Client: What surface of the target does this nanobody cover?

Consultant: The target is a DUF2795 domain-containing protein from Pseudonocardiaceae. The nanobody covers a helical face, where hydrophobic side chains lie among charged and polar ones, and reaches onto neighbouring loops. Every structure and outcome here is computed, by modelling and comparing interfaces, rather than measured.

Client: These are the sequences, numbered sequentially rather than by an antibody scheme.

Target: MVSVVINVDSMAGAVPVTRFEILDAVEGAFVRRPVTKSELLESARDAGARVELLATLNRLRDRRFSNARDLWADLEDVPVDR

Starting binder: QVQLVESGGGSVQAGGSLRLSCAASGVLSDNTVMGWFRQAPGKQREFVAAIFVDNGYLYYADSVKGRFTITRDNAKNTMYLQMDSLKPEDTAVYYCNALSVGYSMRVDAYWGQGTQVTVSS

Co-folded model of the target and the binder:
């Protein structure tokens, strides 16, 4: 009736989110600077980013970002590539 | 640990409406994304809609935009999916899901057991 499901996506071949993937998803947002967290999420959503990427971006602090390098202060644990 | 229980599924005629509920028990972290996925017979599970727990940002699959509305009641820790203008192709088992990406990129995902939605022409 009620279930707790083990994290199947991480075991079923989920591809790790990388900094390159994030940059691809938000490149359009940095045309106008500075950008907010909500603008970054909107840009990624509009680019068709998968939910794991959106969840990763949601870890950003609610602040303004002057350039893409500013993201990594909030996302230090995201690998550059696979 | 988090447990998710769906309700509200059933049968309706095309053009009709249904409202699904997903009650979460246990503690959801602030960075959790709650959402709905569906799986029709013989098809892969597909994303339907999501809502961010901490800020209410919304995301919909293109196939449901304008027809489905996701909302959340923070006090009840319950997510809803209002499904309007239903079509036969919406027929599927609907699953609620909670996903979080934590420190060191730890991904935690929880799934409900599913609720059947059947739309007849």
């Amino acid at each position: 009736m009620v279930s707790v499901v083990i994290n199947v996506d991480s075991m079923a071949g989920a591809v790790p989110v990388t900094r390159f993937e994030i940059l691809d998803a938000v490149e359009g947002a940095f045309v106008r600077r500075p950008v907010t967290k909500s603008e970054l999420l909107e840009s990624a959503r509009d680019a068709g980013a998968r939910v794991e990427l959106l969840a990763t971006l949601n870890r950003l602090r609610d602040r303004r970002f002057s350039n893409a390098r500013d993201l990594w202060a909030d996302l230090e644990d995201v690998p550059v590539d696979r | 640990q988090v447990q998710l229980v769906e309700s509200g599924g059933g049968s309706v005629q095309a053009g009709g409406s249904l409202r699904l509920s997903c009650a979460a028990s246990g503690v959801l972290s602030d960075n959790t994304v709650m959402g709905w996925f569906r799986q029709a017979p013989g098809k892969q599970r597909e994303f339907v809609a999501a809502i961010f727990v901490d800020n209410g940002y919304l995301y919909y699959a293109d196939s449901v935009k304008g027809r489905f509305t996701i909302t959340r009641d923070n006090a009840k820790n319950t997510m809803y999916l209002q499904m309007d203008s239903l079509k036969p192709e919406d027929t599927a088992v609907y699953y609620c899901n909670a996903l979080s990406v934590g420190y060191s990129m730890r991904v935690d995902a929880y799934w409900g057991q599913g609720t059947q939605v059947t739309v007849s022409s």

Is isoleucine in place of the binder's Phe52 a gain or a loss for binding?

Consultant: Neither, by prediction, so the parent, meaning the best design so far, stays. This CDR2 phenylalanine rests against target Leu54 and Asn58. Isoleucine keeps Asn58 and trades Leu54 for Leu41. Binder Tyr59 also reaches Leu41, while binder Asp54 loses its hydrogen bond to Asn58, so the changes may cancel.

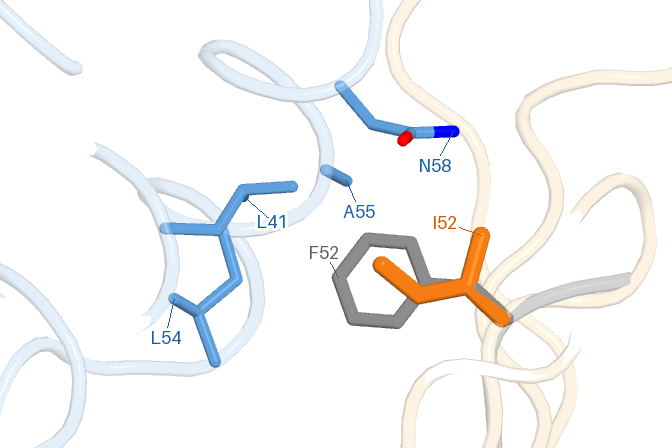
Isoleucine (orange) in place of Phe52 (gray), with target Leu41, Leu54, Ala55 and Asn58 in blue. In every panel, a dashed line is a polar contact in that particular model; a bond that most other predictions lack is treated as absent in the text.

Client: Is binding enhanced by tryptophan in place of Met105 with asparagine in place of Val107?

Consultant: No, it is predicted to be diminished. In CDR3, Met105 nestles against target Thr56, Asp77 and Val78, and its backbone hydrogen-bonds to Asp77, whereas Val107 has no steady partner. The candidate cannot be placed reliably. A rigid ring may not fit where flexible methionine does, but either mutation could be responsible.

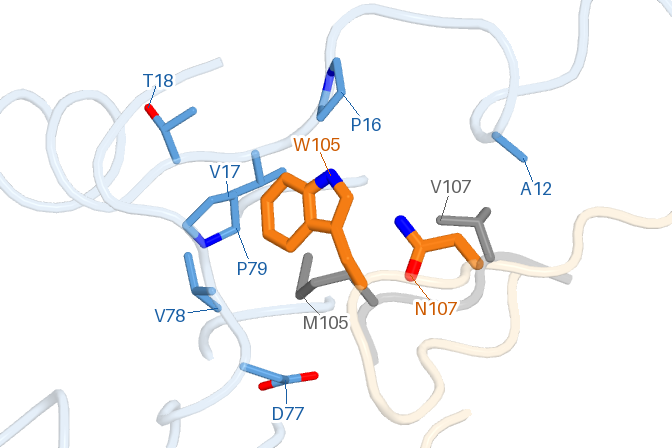
Tryptophan in place of Met105 and asparagine in place of Val107, with target Val17, Asp77 and Val78.

Client: What happens to binding with serine in place of Tyr57 and glutamine in place of Tyr59?

Consultant: It is expected to go down. In CDR2, Tyr57 covers target Ser38 and Leu41, while Tyr59 lies against Arg45 and Leu54 and hydrogen-bonds to the Ala49 backbone. No dependable pose emerges. Losing both rings probably removes much of the packing, though their shares cannot be separated.

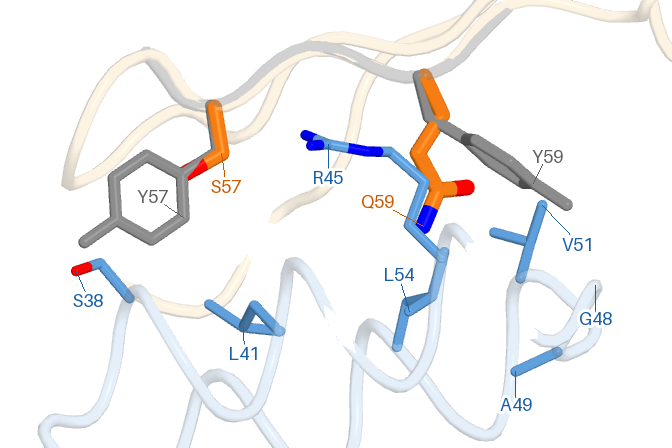
Serine in place of Tyr57 and glutamine in place of Tyr59, laid onto the parent's pose, with target Leu41, Arg45 and Leu54.

Client: How does threonine in place of Phe52 change affinity?

Consultant: It lowers predicted affinity and leaves the pose uncertain. Since isoleucine is tolerated, threonine may be too small or polar to replace the ring against target Leu54 and Asn58.

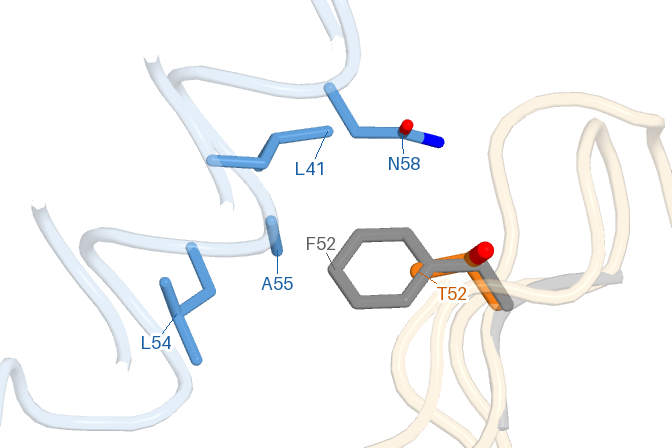
Threonine in place of Phe52, laid onto the parent's pose, with target Leu41, Leu54 and Asn58.

Client: Is binding diminished by aspartate in place of Gly102?

Consultant: Yes, as modelled. This CDR3 glycine only grazes target Arg59 and Asp77, and the candidate has no trustworthy placement. The loop may need glycine's flexibility, or Asp77 may repel the added acid.

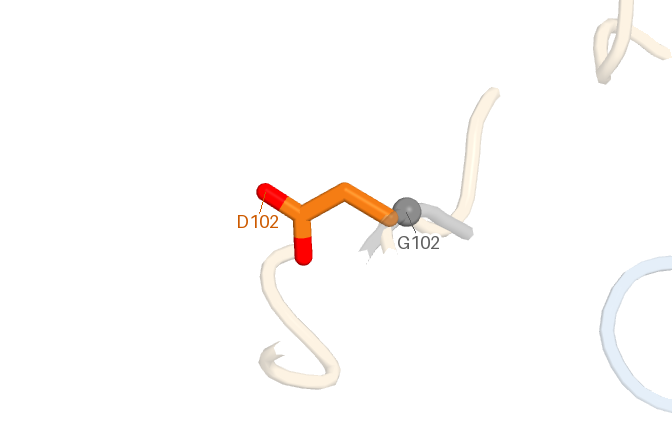
Aspartate in place of Gly102, with no target residue close enough to draw.

Client: Is phenylalanine in place of Tyr57 a gain or a loss?

Consultant: A predicted gain, and this candidate becomes the parent. Tyrosine meets target Ser38 and Leu41, whereas phenylalanine meets Leu41, Glu42 and Arg45. Binder Met105 also picks up target Val17. Without its hydroxyl, the ring may settle better against the leucine and the hydrocarbon stems of the charged residues.

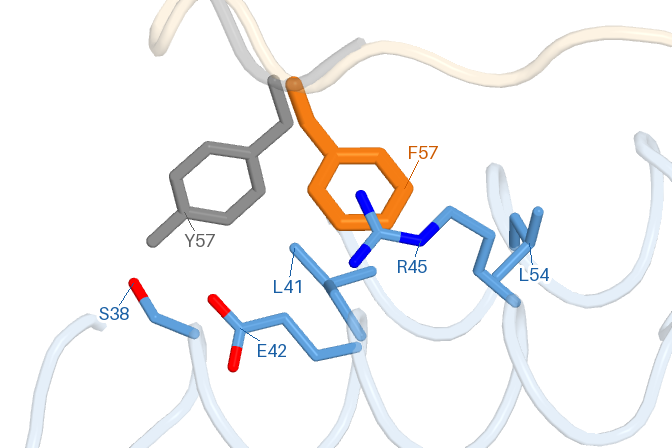
Phenylalanine in place of Tyr57, with target Ser38, Leu41, Glu42 and Arg45.

Client: Is binding enhanced by leucine in place of Val101?

Consultant: No, predicted binding is greatly diminished. This CDR3 valine sits against target Ala55, and with leucine the binder finds no reliable position. Packing on an alanine brings the loop close to the helix, which may leave no room for a longer side chain.

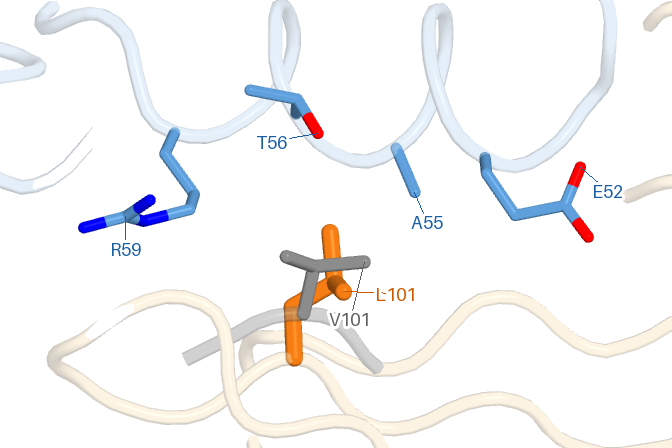
Leucine in place of Val101, with target Glu52, Ala55, Thr56 and Arg59.

Client: What happens with alanine in place of Leu58?

Consultant: Modelled binding goes down. Leu58, in CDR2, hydrogen-bonds through its backbone to target Arg45, which alanine merely brushes. Binder Phe52 gains target Leu41, and binder Met105 loses target Val17. The leucine side chain may help indirectly, by holding the backbone in position.

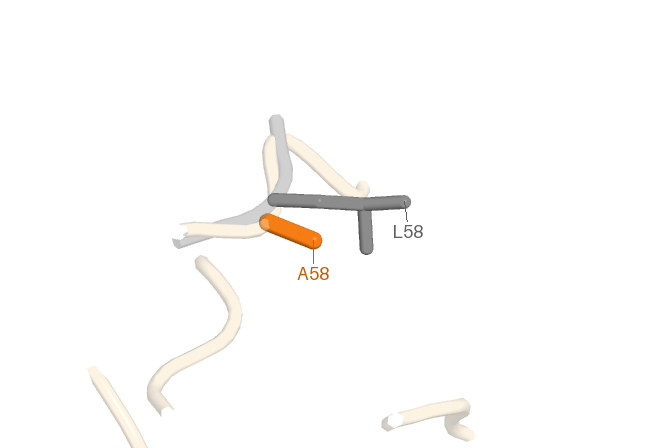
Alanine in place of Leu58, with no target residue near enough to show.

Client: How does aspartate in place of Ala109 change affinity?

Consultant: It raises computed affinity, so the mutation is carried forward. This CDR3 alanine only skims target Val8, aspartate has no steady partner, and binder Met105 loses target Val17. The contacts do not explain the gain.

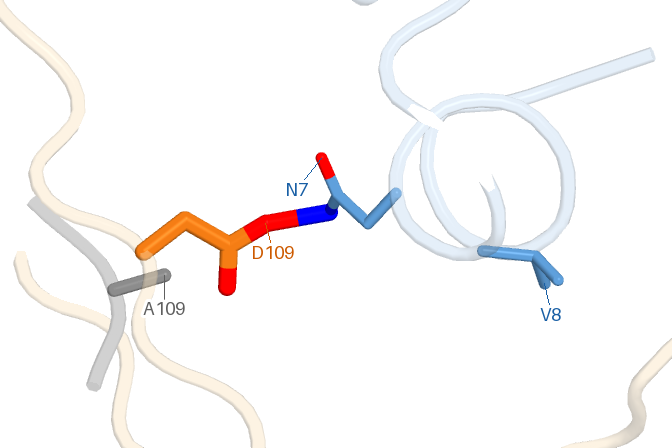
Aspartate in place of Ala109, with target Asn7 and Val8.

Client: Is binding diminished by glutamine in place of Asp54 with arginine in place of Met105?

Consultant: Yes, sharply, in the prediction. Asp54, in CDR2, hydrogen-bonds to target Asn58, and Met105 lies against Thr56, Asp77 and Val78. The candidate's pose is unresolved. Glutamine may be too long for that bond, and arginine's charge may suit the partly hydrophobic site poorly, but neither effect is isolated.

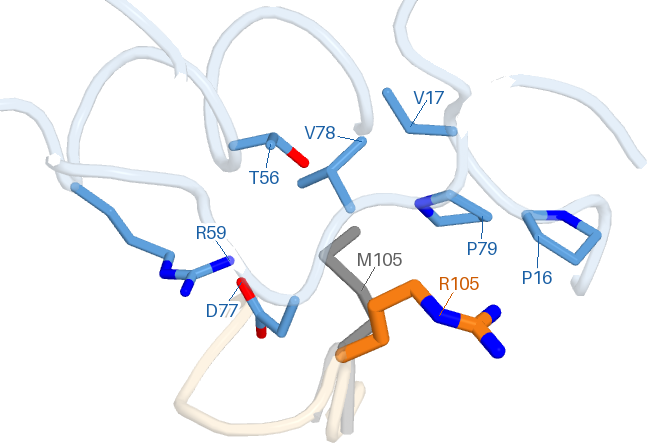
Arginine in place of Met105, with target Thr56, Arg59, Asp77 and Val78.

Client: Is isoleucine in place of Val33 a gain or a loss?

Consultant: A large predicted loss. This CDR1 valine touches target Val51 and Ala55. Isoleucine keeps Ala55 but exchanges Val51 for Leu54, and binder Phe52 gains target Leu41. The extra carbon may disturb a close fit, though the contacts hardly account for so large a drop.

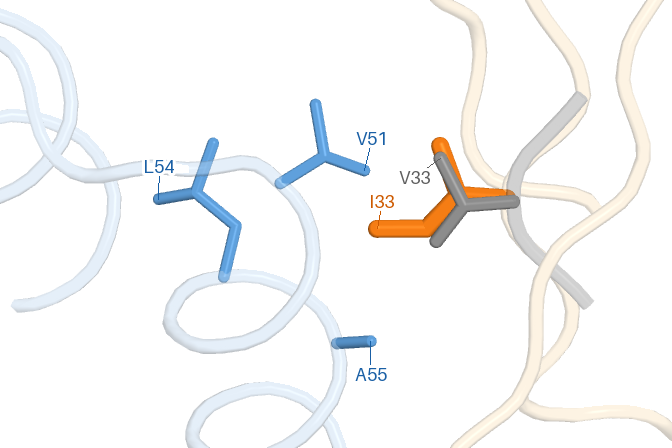
Isoleucine in place of Val33, with target Val51, Leu54 and Ala55.

Client: Is binding enhanced by asparagine in place of Asp109?

Consultant: No, it is modelled as essentially unaltered, and the parent keeps aspartate. Neither residue holds a steady target contact, which suggests that the negative charge is dispensable here.

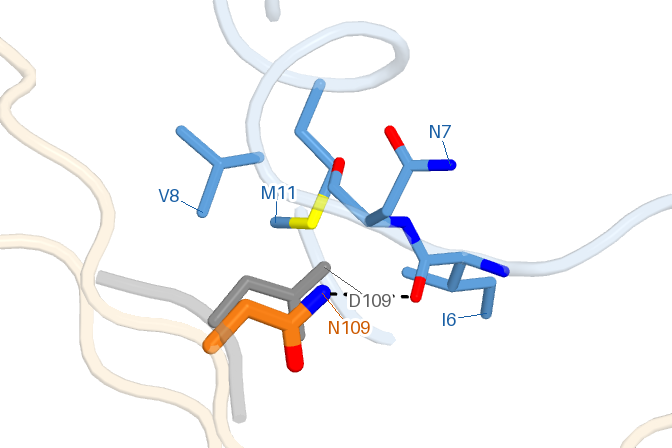
Asparagine in place of Asp109, with target Ile6, Asn7, Val8 and Met11.

Client: What happens with glutamine in place of Phe57 and histidine in place of Asp109?

Consultant: Binding is expected to fall steeply. Phenylalanine's packing on target Leu41, Glu42 and Arg45 dwindles to glancing contact with Leu41 and Arg45, and the binder shifts. Its Asn55 and Leu58 lose their hydrogen bonds to target Asn58 and Arg45, and its Tyr59 leaves target Val51. A new hydrogen bond from His109 to target Glu52, and Met105 regaining target Val17, do not compensate. The missing ring is a plausible cause, but the mutations come together.

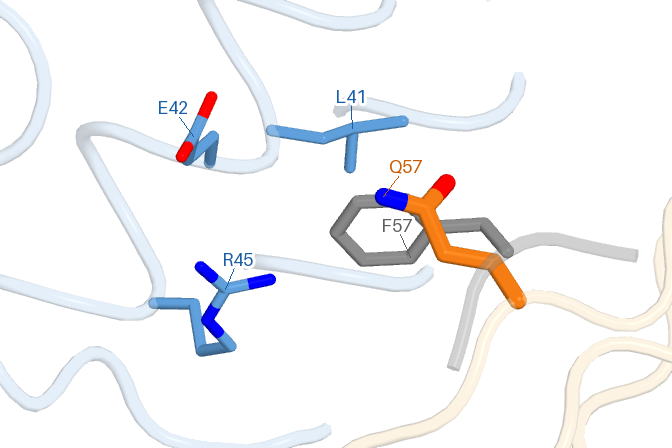
Glutamine in place of Phe57, with target Leu41, Glu42 and Arg45.

Client: How does asparagine in place of Ser104 change affinity?

Consultant: It leaves predicted affinity about the same, so serine stays. Both residues at this CDR3 position hydrogen-bond to target Asp77 through the backbone, which probably explains the tolerance.

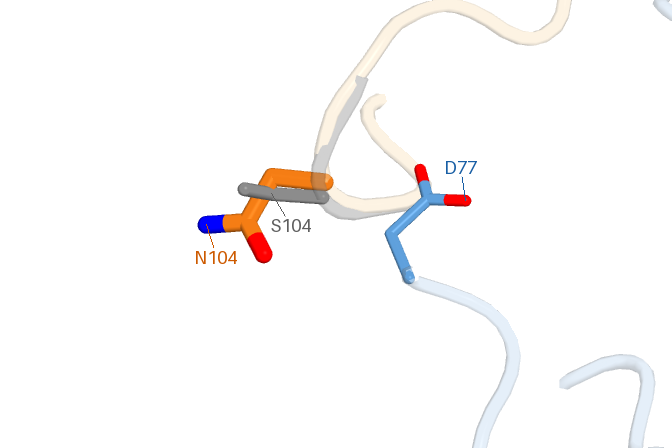
Asparagine in place of Ser104, with target Asp77.

Client: Is binding diminished by threonine in place of Asp54?

Consultant: Yes, computed binding is severely diminished. Aspartate hydrogen-bonds to target Asn58, while the threonine candidate has no convincing pose. A branched, neutral side chain may fail to reproduce that bond or the loop shape behind it.

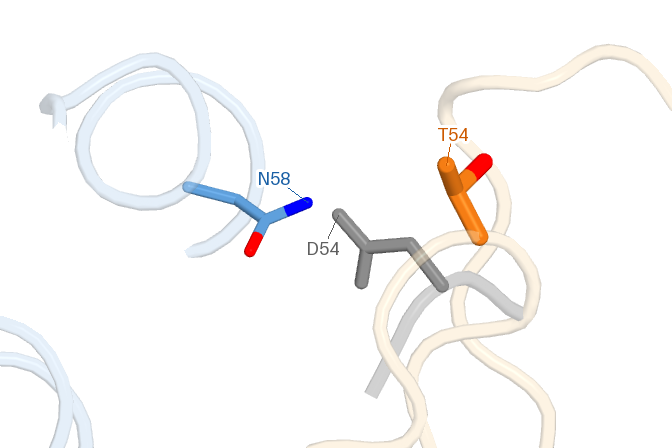
Threonine in place of Asp54, with target Asn58.

Client: Is glycine in place of Ser104 with arginine in place of Asp109 a gain or a loss?

Consultant: A modelled gain, and both mutations enter the parent. Glycine preserves the backbone bond to target Asp77. Arginine forms a salt bridge with target Glu52, where aspartate has no partner, although binder Tyr59 loses target Val51. The long, positive side chain is an appealing explanation, but glycine may contribute too.

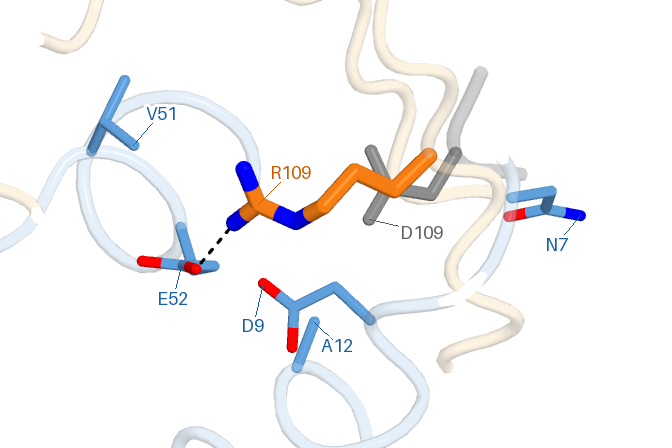
Arginine in place of Asp109, with target Asp9, Val51 and Glu52.

Client: Is binding enhanced by leucine in place of Phe57?

Consultant: No, it is predicted to be much diminished, so phenylalanine stays. The ring spans target Leu41, Glu42 and Arg45, whereas leucine scarcely reaches Leu41. The binder moves, and its Leu58 and Tyr59 lose their hydrogen bonds to target Arg45 and Ala49. Hydrophobicity alone seems insufficient; a flat ring may brace this stretch of CDR2.

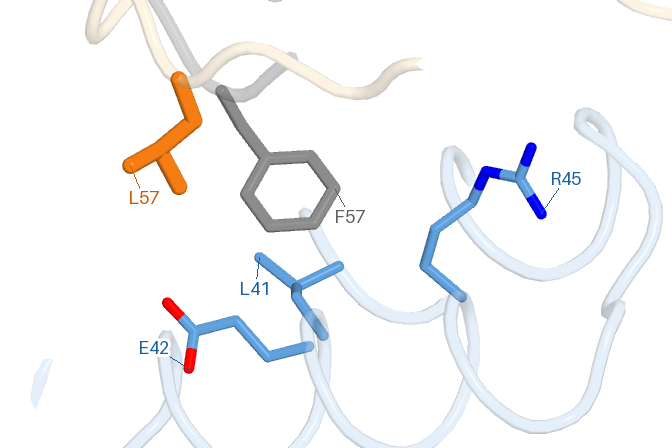
Leucine in place of Phe57, with target Leu41, Glu42 and Arg45.

Client: Which design is best overall?

Consultant: The one with phenylalanine in place of Tyr57, glycine in place of Ser104 and arginine in place of Ala109. Its predicted binding is far better than the starting design's, and its interface is modelled with moderate confidence.

Final binder: QVQLVESGGGSVQAGGSLRLSCAASGVLSDNTVMGWFRQAPGKQREFVAAIFVDNGFLYYADSVKGRFTITRDNAKNTMYLQMDSLKPEDTAVYYCNALSVGYGMRVDRYWGQGTQVTVSS

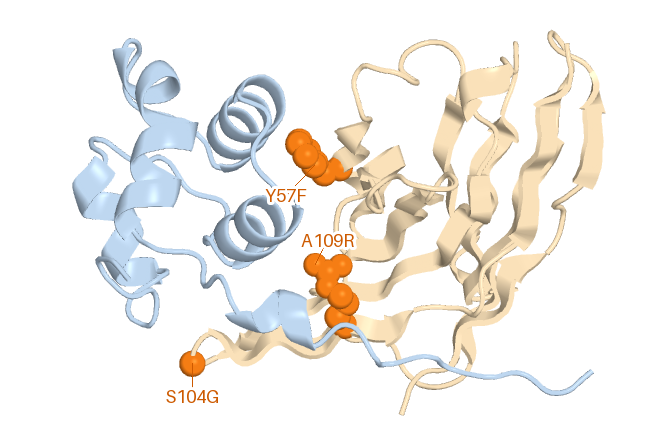
The final complex, target pale blue and binder pale orange, with side chains that differ from the start as orange spheres.

Client: What does this target want from a binder?

Consultant: In CDR2, the predictions favor an aromatic ring at 57, preferably phenylalanine, against target Leu41, Glu42 and Arg45. They also favor a sizeable hydrophobic residue at 52, aspartate at 54 facing target Asn58, and leucine at 58. Binder Tyr59 supplies packing and a hydrogen bond, though it is never changed alone.

Against target Ala55, they favor compact valines at binder positions 33 and 101. Elsewhere in CDR3, they support keeping Gly102, probably Met105, and the backbone bonds to target Asp77, while position 104 appears tolerant. Arginine at 109, reaching target Glu52, is favored in combination with Gly104.

The changes to avoid are enlarging either valine, removing the ring at 57, shrinking Leu58, and putting threonine at 52 or 54 or aspartate at 102.